Substitutions in a nanobody against archaeal ThiS

The target is the archaeal thiamine biosynthesis protein ThiS: MRVVLTGAGLDTEIEIDAGSSIHDILVKANIHPSTVIVSYDEKILPHNTSIDDDLTLALIIVSSGG

The starting nanobody, numbered sequentially along its chain, is: EVQLQESGGGLVQAGGSLRLSCAASGSISSFYLNGWYRQAPGKQREVVAVIDRDGETYYVDSVKGRFTISRDNAKNTVYLQMNSLKPEDTAVYYCNVSLSGGIYDHEWGKGTLVTVSS

Computed backbone of the complex, before any changes:
């Protein structure tokens, strides 16, 4: 399935297996998961969220506070 | 179903501090993600800070070093400590929780108004 990544200087599409997590998508796109959070429909999705459909995800650059 | 209630908003002078609370109803022992969002007049709602199940926190650049998100799992409550407030922080603040690993299983609070005067 195809996922479009936007924001954080990106406008790209990646092919992933159904059920892949946000974390897996970021790794495949060569984006360190600690540097971004992912938005869909105004909501931030946990990095362990599974994606089973073609979506456009917005990346937001963040700083870890932890 | 989970209900969320924000509190702690109000009017404060620039440079001041406020602490927002988001209390969850119901018996949910683990949220996948807790977040604070804000919506300024005439703008889209935007994320401010999130905390995941492992306790890792993430902040947008505009609040980094000034805001702190935290969670008390025993009270089912998420907090946003806001320091060094600026007029541009004026907005309605909403909490949101992710209840599962799915994209649709989120709950929003009703919002609490924060007004920062210069």
């Amino acid at each position: 399935m195809r996922v479009v990544l936007t924001g954080a200087g990106l406008d790209t599409e990646i092919e992933i297996d159904a059920g892949s997590s946000i974390h897996d998508i970021l790794v495949k796109a060569n984006i360190h998961p600690s540097t971004v959070i992912v938005s869909y429909d105004e909501k931030i999705l946990p990095h362990n969220t599974s994606i089973d459909d073609d979506l456009t995800l917005a990346l937001i650059i963040v700083s870890s506070g932890g | 179903e989970v209900q969320l209630q924000e509190s702690g908003g109000g009017l404060v002078q620039a440079g001041g501090s406020l602490r927002l609370s988001c209390a969850a109803s119901g018996s949910i022992s683990s949220f996948y993600l807790n977040g604070w969002y804000r919506q300024a007049p005439g703008k889209q709602r935007e994320v401010v800070a999130v905390i995941d199940r492992d306790g890792e926190t993430y902040y947008v650049d505009s609040v980094k070093g000034r805001f702190t998100i935290s969670r008390d799992n025993a009270k089912n409550t998420v907090y946003l400590q806001m320091n060094s407030l600026k007029p541009e922080d004026t907005a309605v603040y909403y909490c949101n929780v992710s209840l599962s690993g799915g994209i649709y299983d989120h709950e929003w609070g009703k919002g609490t108004l924060v007004t920062v005067s210069s």

All structures and binding effects described here are computed, not measured.

1. Y58K/Y59W changes two CDR2 residues of the starting binder, our first reference. Tyr58 rests against target Ile37, Val62 and Ser64, while Tyr59 shares a backbone hydrogen bond with target Ser63 and touches Gly65. In silico, the pair should raise affinity, so it becomes the reference. Lys58 keeps the old partners and adds target Ser34. Trp59 keeps the backbone bond and covers target Ser63 through Gly65. This wider coverage probably outweighs the lost contacts of binder Val50 with Ile37 and binder Lys64 with Ser63.

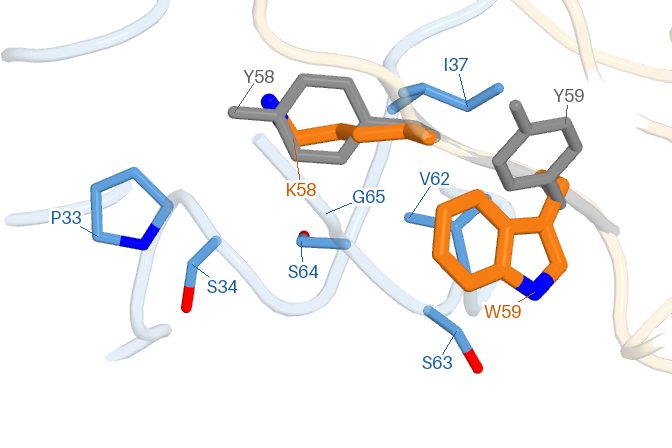
Y58K/Y59W beside target Ser34, Ile37 and Val62 to Gly65, with old side chains gray, new ones orange and target residues blue. Each close-up shows one of several predicted models, with close polar atoms joined by dashes; the discussion ignores those that don't recur across predictions.

2. K58N/W59Y replaces the lysine lying on target Ser34, Ile37, Val62 and Ser64 and the tryptophan along Ser63 to Gly65. The binder is predicted to underperform the reference by a wide margin, and no reliable binding arrangement emerges. Only Asn58 distinguishes it from the starting sequence, which suggests that asparagine is too short and polar to cover target Ile37 and Val62.

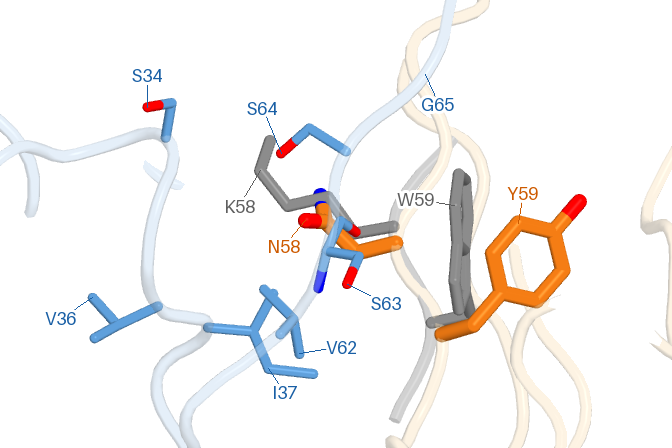
K58N/W59Y laid onto the earlier design's pose, near target Ile37 and Val62 to Gly65.

3. L33D/S98G alters CDR1 Leu33, which contacts target Ile44 and Pro46, and CDR3 Ser98, which also meets Pro46. The predicted affinity trails that of the reference badly, and the binder cannot be placed with confidence. Burying a charge against this nonpolar patch is probably costly, though glycine may also loosen CDR3.

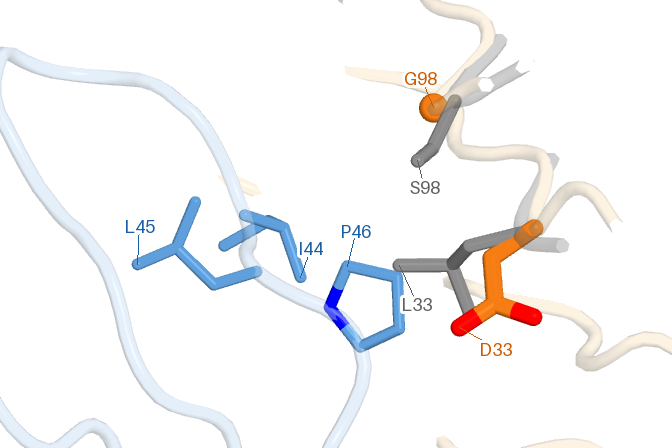
L33D/S98G beside target Ile44, Leu45 and Pro46.

4. Y32F/G102H changes CDR1 Tyr32, which lies against target Pro46 and Asn48, and CDR3 Gly102, which only grazes target Thr49. Given these substitutions, the binder is predicted to bind about as before, so the reference stands. Both new residues repeat the old contacts. The tyrosine hydroxyl appears dispensable, and position 102 seems to have room for a side chain.

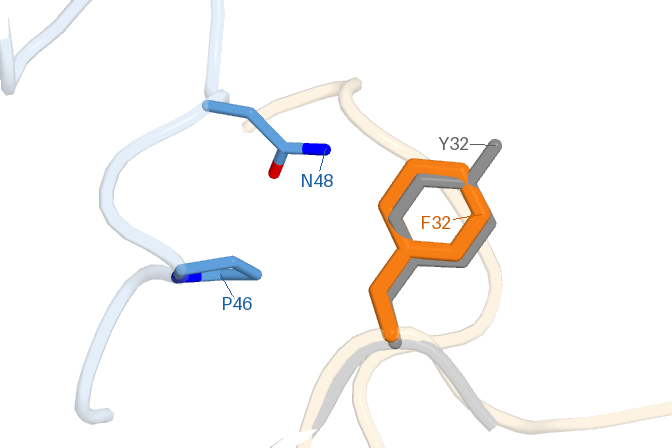
Y32F beside target Pro46 and Asn48.

5. Y32H/W59A replaces the binder's aromatic rings on target Pro46 and Asn48 and on Ser63 to Gly65. Binding is expected to fall sharply relative to the reference, and the model settles on no dependable complex. Alanine cannot cover the surface that tryptophan does, which is a plausible cause, but histidine may share responsibility.

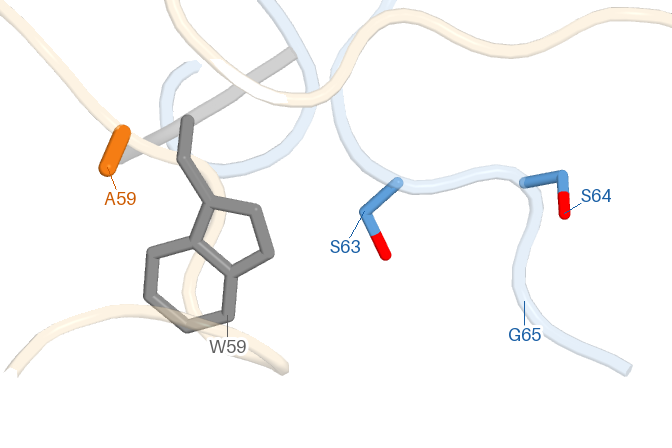
W59A beside target Ser63, Ser64 and Gly65.

6. L33N/I103L changes Leu33, on target Ile44 and Pro46, and CDR3 Ile103, which in the reference sits among target Tyr40, Leu45 and Ile51. In silico, this should lower affinity greatly. Asn33 reaches only Pro46, while Leu103 leaves Tyr40 and picks up target Thr49 and Leu55. Losing hydrophobic contact with Ile44 or with Tyr40 could account for the drop.

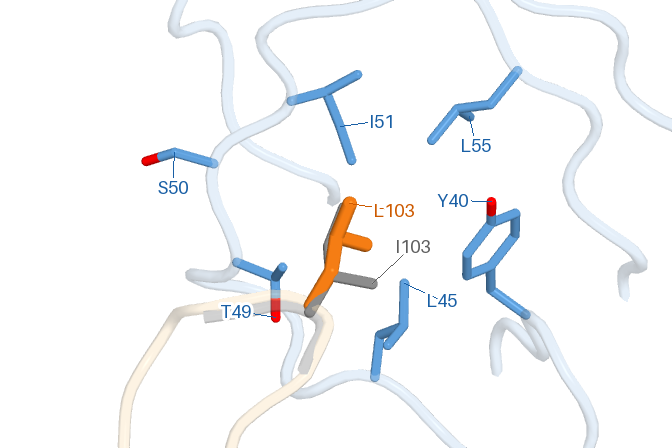
I103L among target Tyr40, Leu45, Thr49, Ile51 and Leu55.

7. Y32R/T57H alters Tyr32, on target Pro46 and Asn48, and CDR2 Thr57, which hydrogen-bonds to the backbone of target Gly65. The binder is predicted to fall far short of the reference, with its position on the target left uncertain. Histidine might disturb the close approach to Gly65, or arginine might fit poorly beside Pro46; this design cannot separate the two.

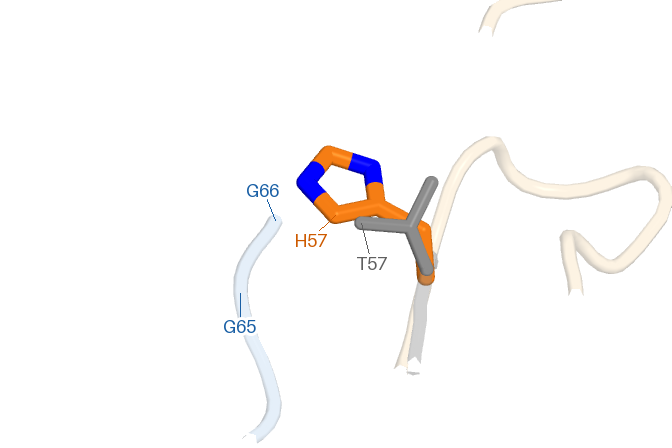
T57H beside target Gly65 and Gly66.

8. Y32E/G102R again changes the tyrosine on target Pro46 and Asn48 and the glycine at the edge of Thr49. The predicted affinity exceeds that of the reference, and both substitutions are carried forward. Glu32 stays against Pro46 and now hydrogen-bonds to Asn48, whose amide is a natural partner for a carboxylate. Arg102 still only brushes Thr49. The new bond is an appealing explanation, but neither substitution is tested alone.

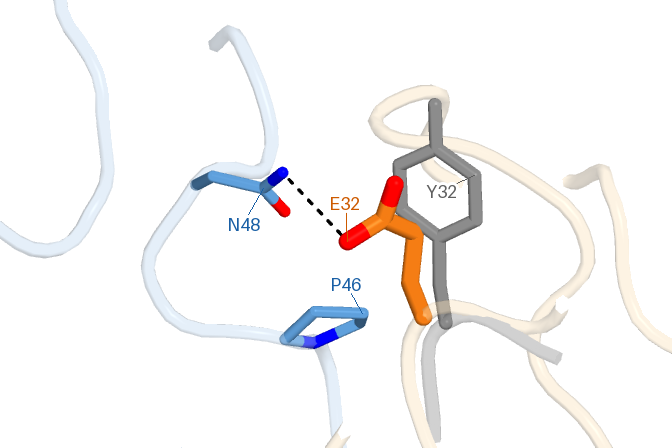
Y32E beside target Pro46 and Asn48.

9. L33F/K58P replaces Leu33, on target Ile44 and Pro46, and Lys58, which in the current reference supplements its packing with a hydrogen bond to the backbone of target Pro33. With this pair, the binder is expected to bind much worse. Phe33 adds target Leu45, but Pro58 retains only Val62. Binder Val47 also leaves target Ile37, and binder Thr57 loses its backbone bond to Gly65. Proline, being short and rigid, probably disrupts the CDR2 side of the interface.

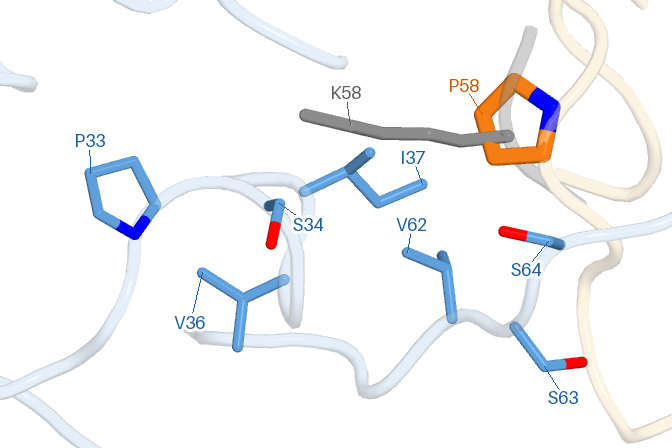
K58P near target Pro33, Ser34, Ile37, Val62 and Ser64.

10. E32I/K58Y changes the glutamate bonded to target Asn48 and the lysine that spans target Pro33, Ser34, Ile37, Val62 and Ser64. Binding is expected to decrease relative to the reference. Ile32 touches only Pro46, and Tyr58 misses both Pro33 and Ser34. Each site keeps nonpolar contact but gives up a hydrogen bond, suggesting that packing alone serves less well here.

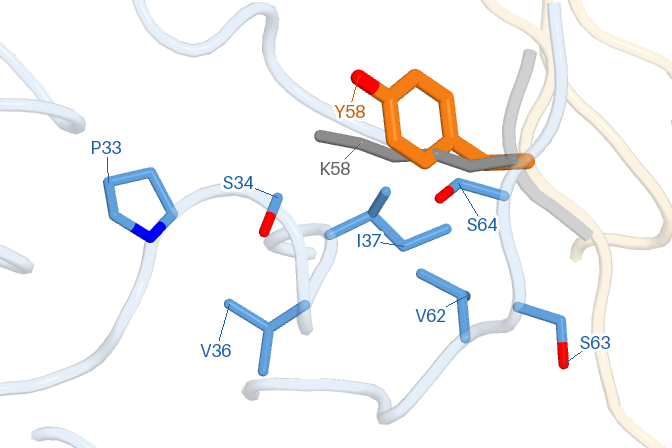
K58Y near target Pro33, Ser34, Ile37, Val62 and Ser64.

11. L33V/G101S shortens the leucine on target Ile44 and Pro46 and adds a side chain to CDR3 Gly101, which shares a backbone hydrogen bond with target Ser50. In silico, affinity should drop. Ser101 preserves that bond and adds contact with target Asn48, but Val33 no longer reaches Ile44. Reach therefore seems to matter at position 33, although the loop may also prefer the flexibility of glycine.

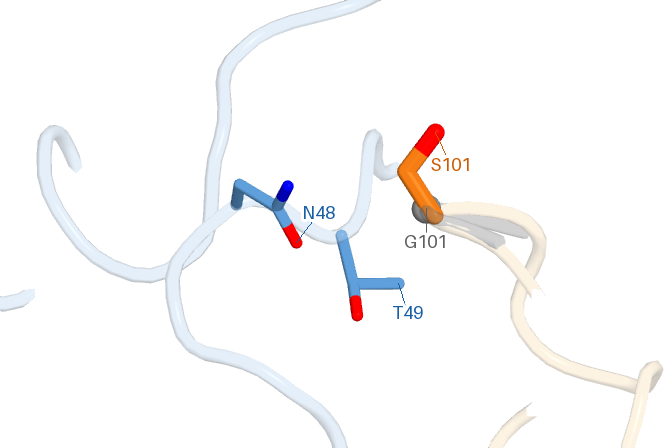
G101S beside target Asn48 and Thr49.

12. S98N enlarges the CDR3 serine that touches target Pro46. The binder is predicted to outperform the reference and takes its place. Asn98 contacts the same proline, while binder Ile103 loses contact with target Leu45. The gain belongs to this single substitution, yet the contacts do not explain it. Asparagine may fit more snugly against the proline or steady the loop.

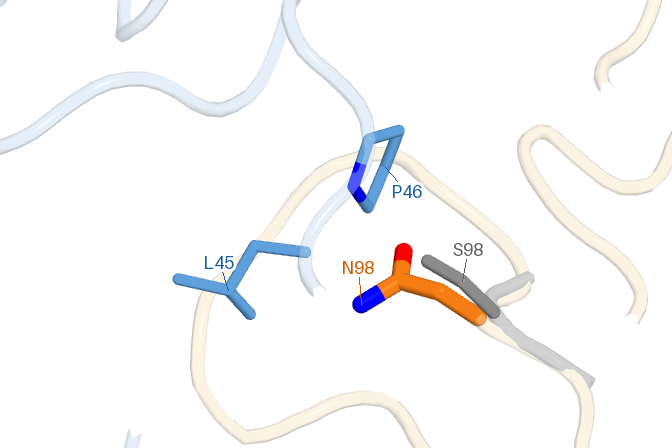
S98N beside target Leu45 and Pro46.

13. W59Y puts a smaller ring in place of the tryptophan lying along target Ser63 to Gly65. Its predicted affinity trails that of the reference. Tyr59 keeps the backbone bond to Ser63 but packs only against Gly65, and binder Lys58 loses target Ser64. Binder Lys64 regains its packing and hydrogen bond with Ser63, apparently without compensating. This isolates a benefit of tryptophan, probably owed to its broader face.

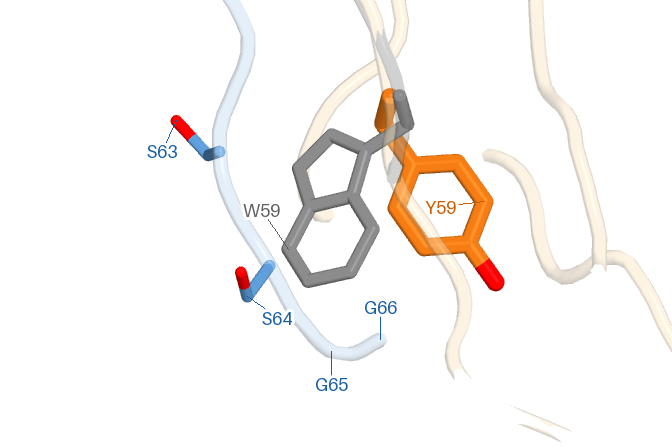
W59Y beside target Ser63 to Gly66.

14. L33E/I103Y changes Leu33, on target Ile44 and Pro46, and Ile103, now on target Tyr40 and Ile51. So altered, the binder is predicted to bind far less tightly. Glu33 loses Ile44. Tyr103 keeps Tyr40, trades Ile51 for target Leu45 and Leu55, and hydrogen-bonds to target Asp53. Elsewhere, binder Lys58 loses its bond to Pro33 and binder Tyr104 leaves Tyr40. The new hydrogen bond seems unable to offset a charge beside the nonpolar patch, a shifted CDR3, or both.

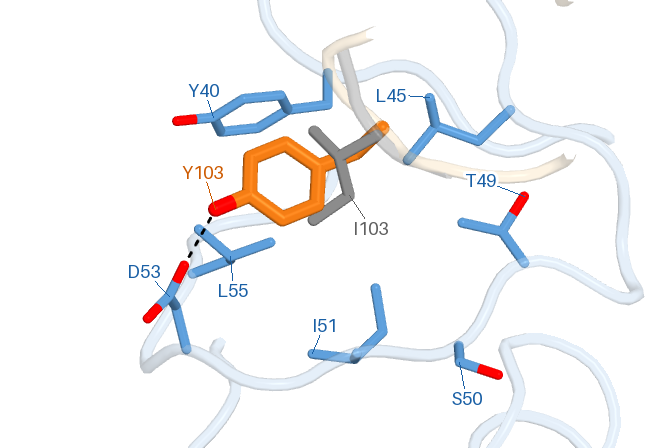
I103Y among target Tyr40, Leu45, Ile51, Asp53 and Leu55.

15. E32Q/G101Y neutralizes the glutamate on target Pro46 and Asn48 and puts a ring on the glycine bonded to target Ser50. Binding is expected to decrease steeply relative to the reference. Yet both hydrogen bonds survive, Tyr101 adds contact with Asn48, and binder Ile103 regains target Leu45. The contacts offer no explanation, although strain from replacing glycine or the loss of the charge could contribute.

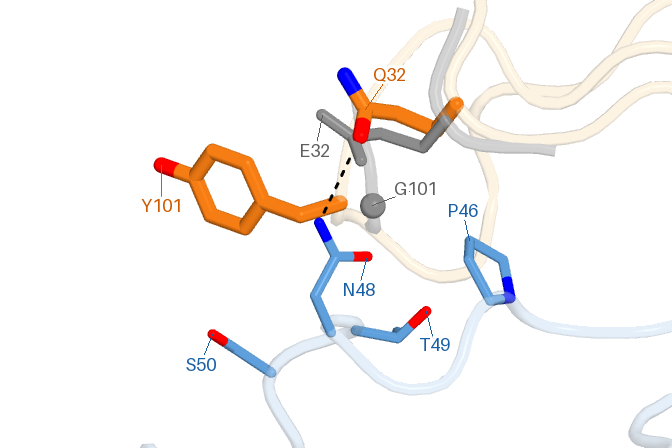
E32Q/G101Y beside target Pro46, Asn48, Thr49 and Ser50.

16. I103P/H106K changes two CDR3 residues: Ile103, on target Tyr40 and Ile51, and His106, on target Lys43. In silico, the pair should weaken binding. Pro103 touches only target Thr49, and Lys106 swaps packing on Lys43 for a hydrogen bond through its own backbone. Binder Glu32, Asn98 and Trp108 gain contacts with target Asn48, Ile44 and Glu42, respectively, but binder Tyr104 leaves Tyr40 and Lys58 loses its bond to Pro33. Uncovering Tyr40 and Ile51 is a likely cost, and placing two lysines together may be another.

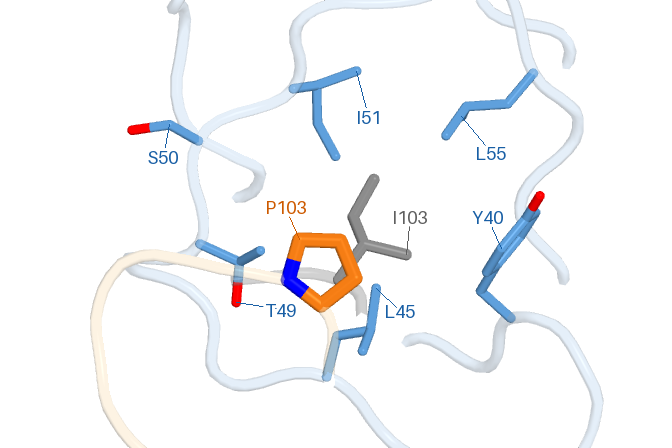
I103P near target Tyr40, Thr49 and Ile51.

17. W59K exchanges the ring along target Ser63 to Gly65 for a flexible, charged chain. The binder is predicted to underperform the reference. Lys59 holds the backbone bond to Ser63 but packs only against target Gly66. As with tyrosine, binder Lys58 loses Ser64 while binder Lys64 returns to Ser63. Length is apparently no substitute for a broad, flat surface.

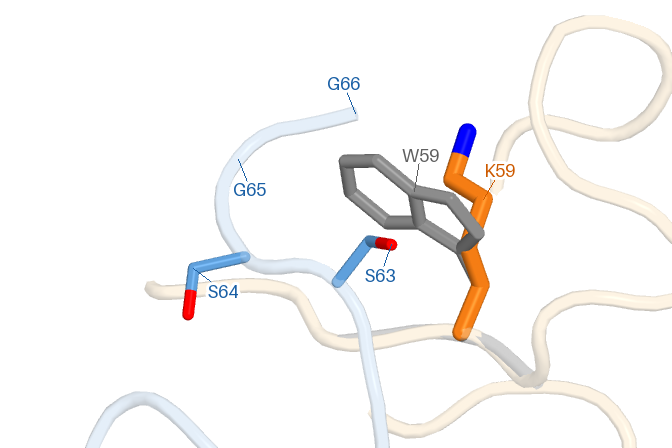
W59K beside target Ser63 to Gly66.

18. N96D puts a negative charge on a CDR3 residue that makes only glancing contact with target Lys43. The predicted affinity is far below that of the reference. Asp96 forms no lasting contact with the target, despite the nearby lysine. Binder Tyr37 loses Lys43 and binder Ile103 loses Ile51, although binder Gly101 gains a backbone hydrogen bond to Thr49. An unpaired charge may be unsettling the surrounding packing.

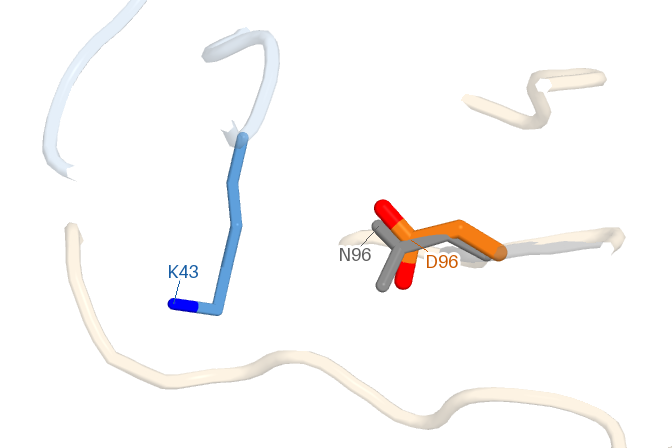
N96D near target Lys43.

19. W59Y/H106N replaces the tryptophan along target Ser63 to Gly65 and the histidine on target Lys43. With both substitutions, the binder is predicted to bind worse than the reference. Asn106 still touches Lys43. Tyr59 again keeps its backbone bond but packs only against Gly65, while binder Lys58 loses Ser64 and binder Lys64 touches Ser63. Because W59Y alone is also unfavorable, it may explain the whole decline.

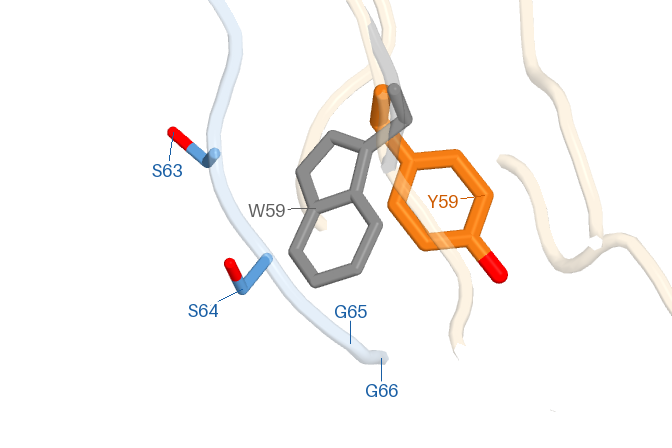
W59Y beside target Ser63 to Gly66.

The best design overall is design 12, which carries Y32E/Y58K/Y59W/S98N/G102R. It has a confidently modelled interface and is predicted to bind far better than the starting nanobody.

Its sequence is: EVQLQESGGGLVQAGGSLRLSCAASGSISSFELNGWYRQAPGKQREVVAVIDRDGETKWVDSVKGRFTISRDNAKNTVYLQMNSLKPEDTAVYYCNVNLSGRIYDHEWGKGTLVTVSS

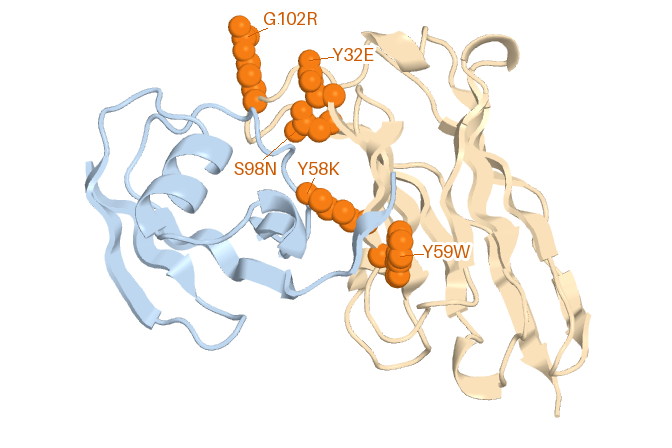
The whole final complex, with the target pale blue, the binder pale orange and side chains that differ from the start as orange spheres.

The predictions favor a binder that holds two regions of ThiS. Along target Ser63 to Gly65, they favor backbone hydrogen bonds from binder positions 57 and 59, with the broad ring of tryptophan at 59 preferred to tyrosine or lysine. At binder position 58, lysine appears well suited, because its long chain covers target Ile37 and Val62 and it can hydrogen-bond to the backbone of Pro33.

On the target loop from Lys43 to Ile51, the predictions favor leucine at binder position 33, spanning Ile44 and Pro46, and asparagine over serine at 98. Binder Tyr37, Val47 and Val50 complete the cover of Ile44, while His106 and Trp108 lie against Lys43. The best design also keeps Gly101 bonded to target Ser50 and Ile103 on target Tyr40 and Ile51. Its Glu32, bonded to target Asn48, is favored together with Arg102, though their separate contributions are unknown.

The clearest thing to avoid is aspartate at binder position 96. On evidence from paired substitutions, the predictions also disfavor short, polar or charged residues at 33, asparagine or proline at 58, and replacing Gly101 or Ile103. Extra contacts alone are no assurance of stronger predicted binding.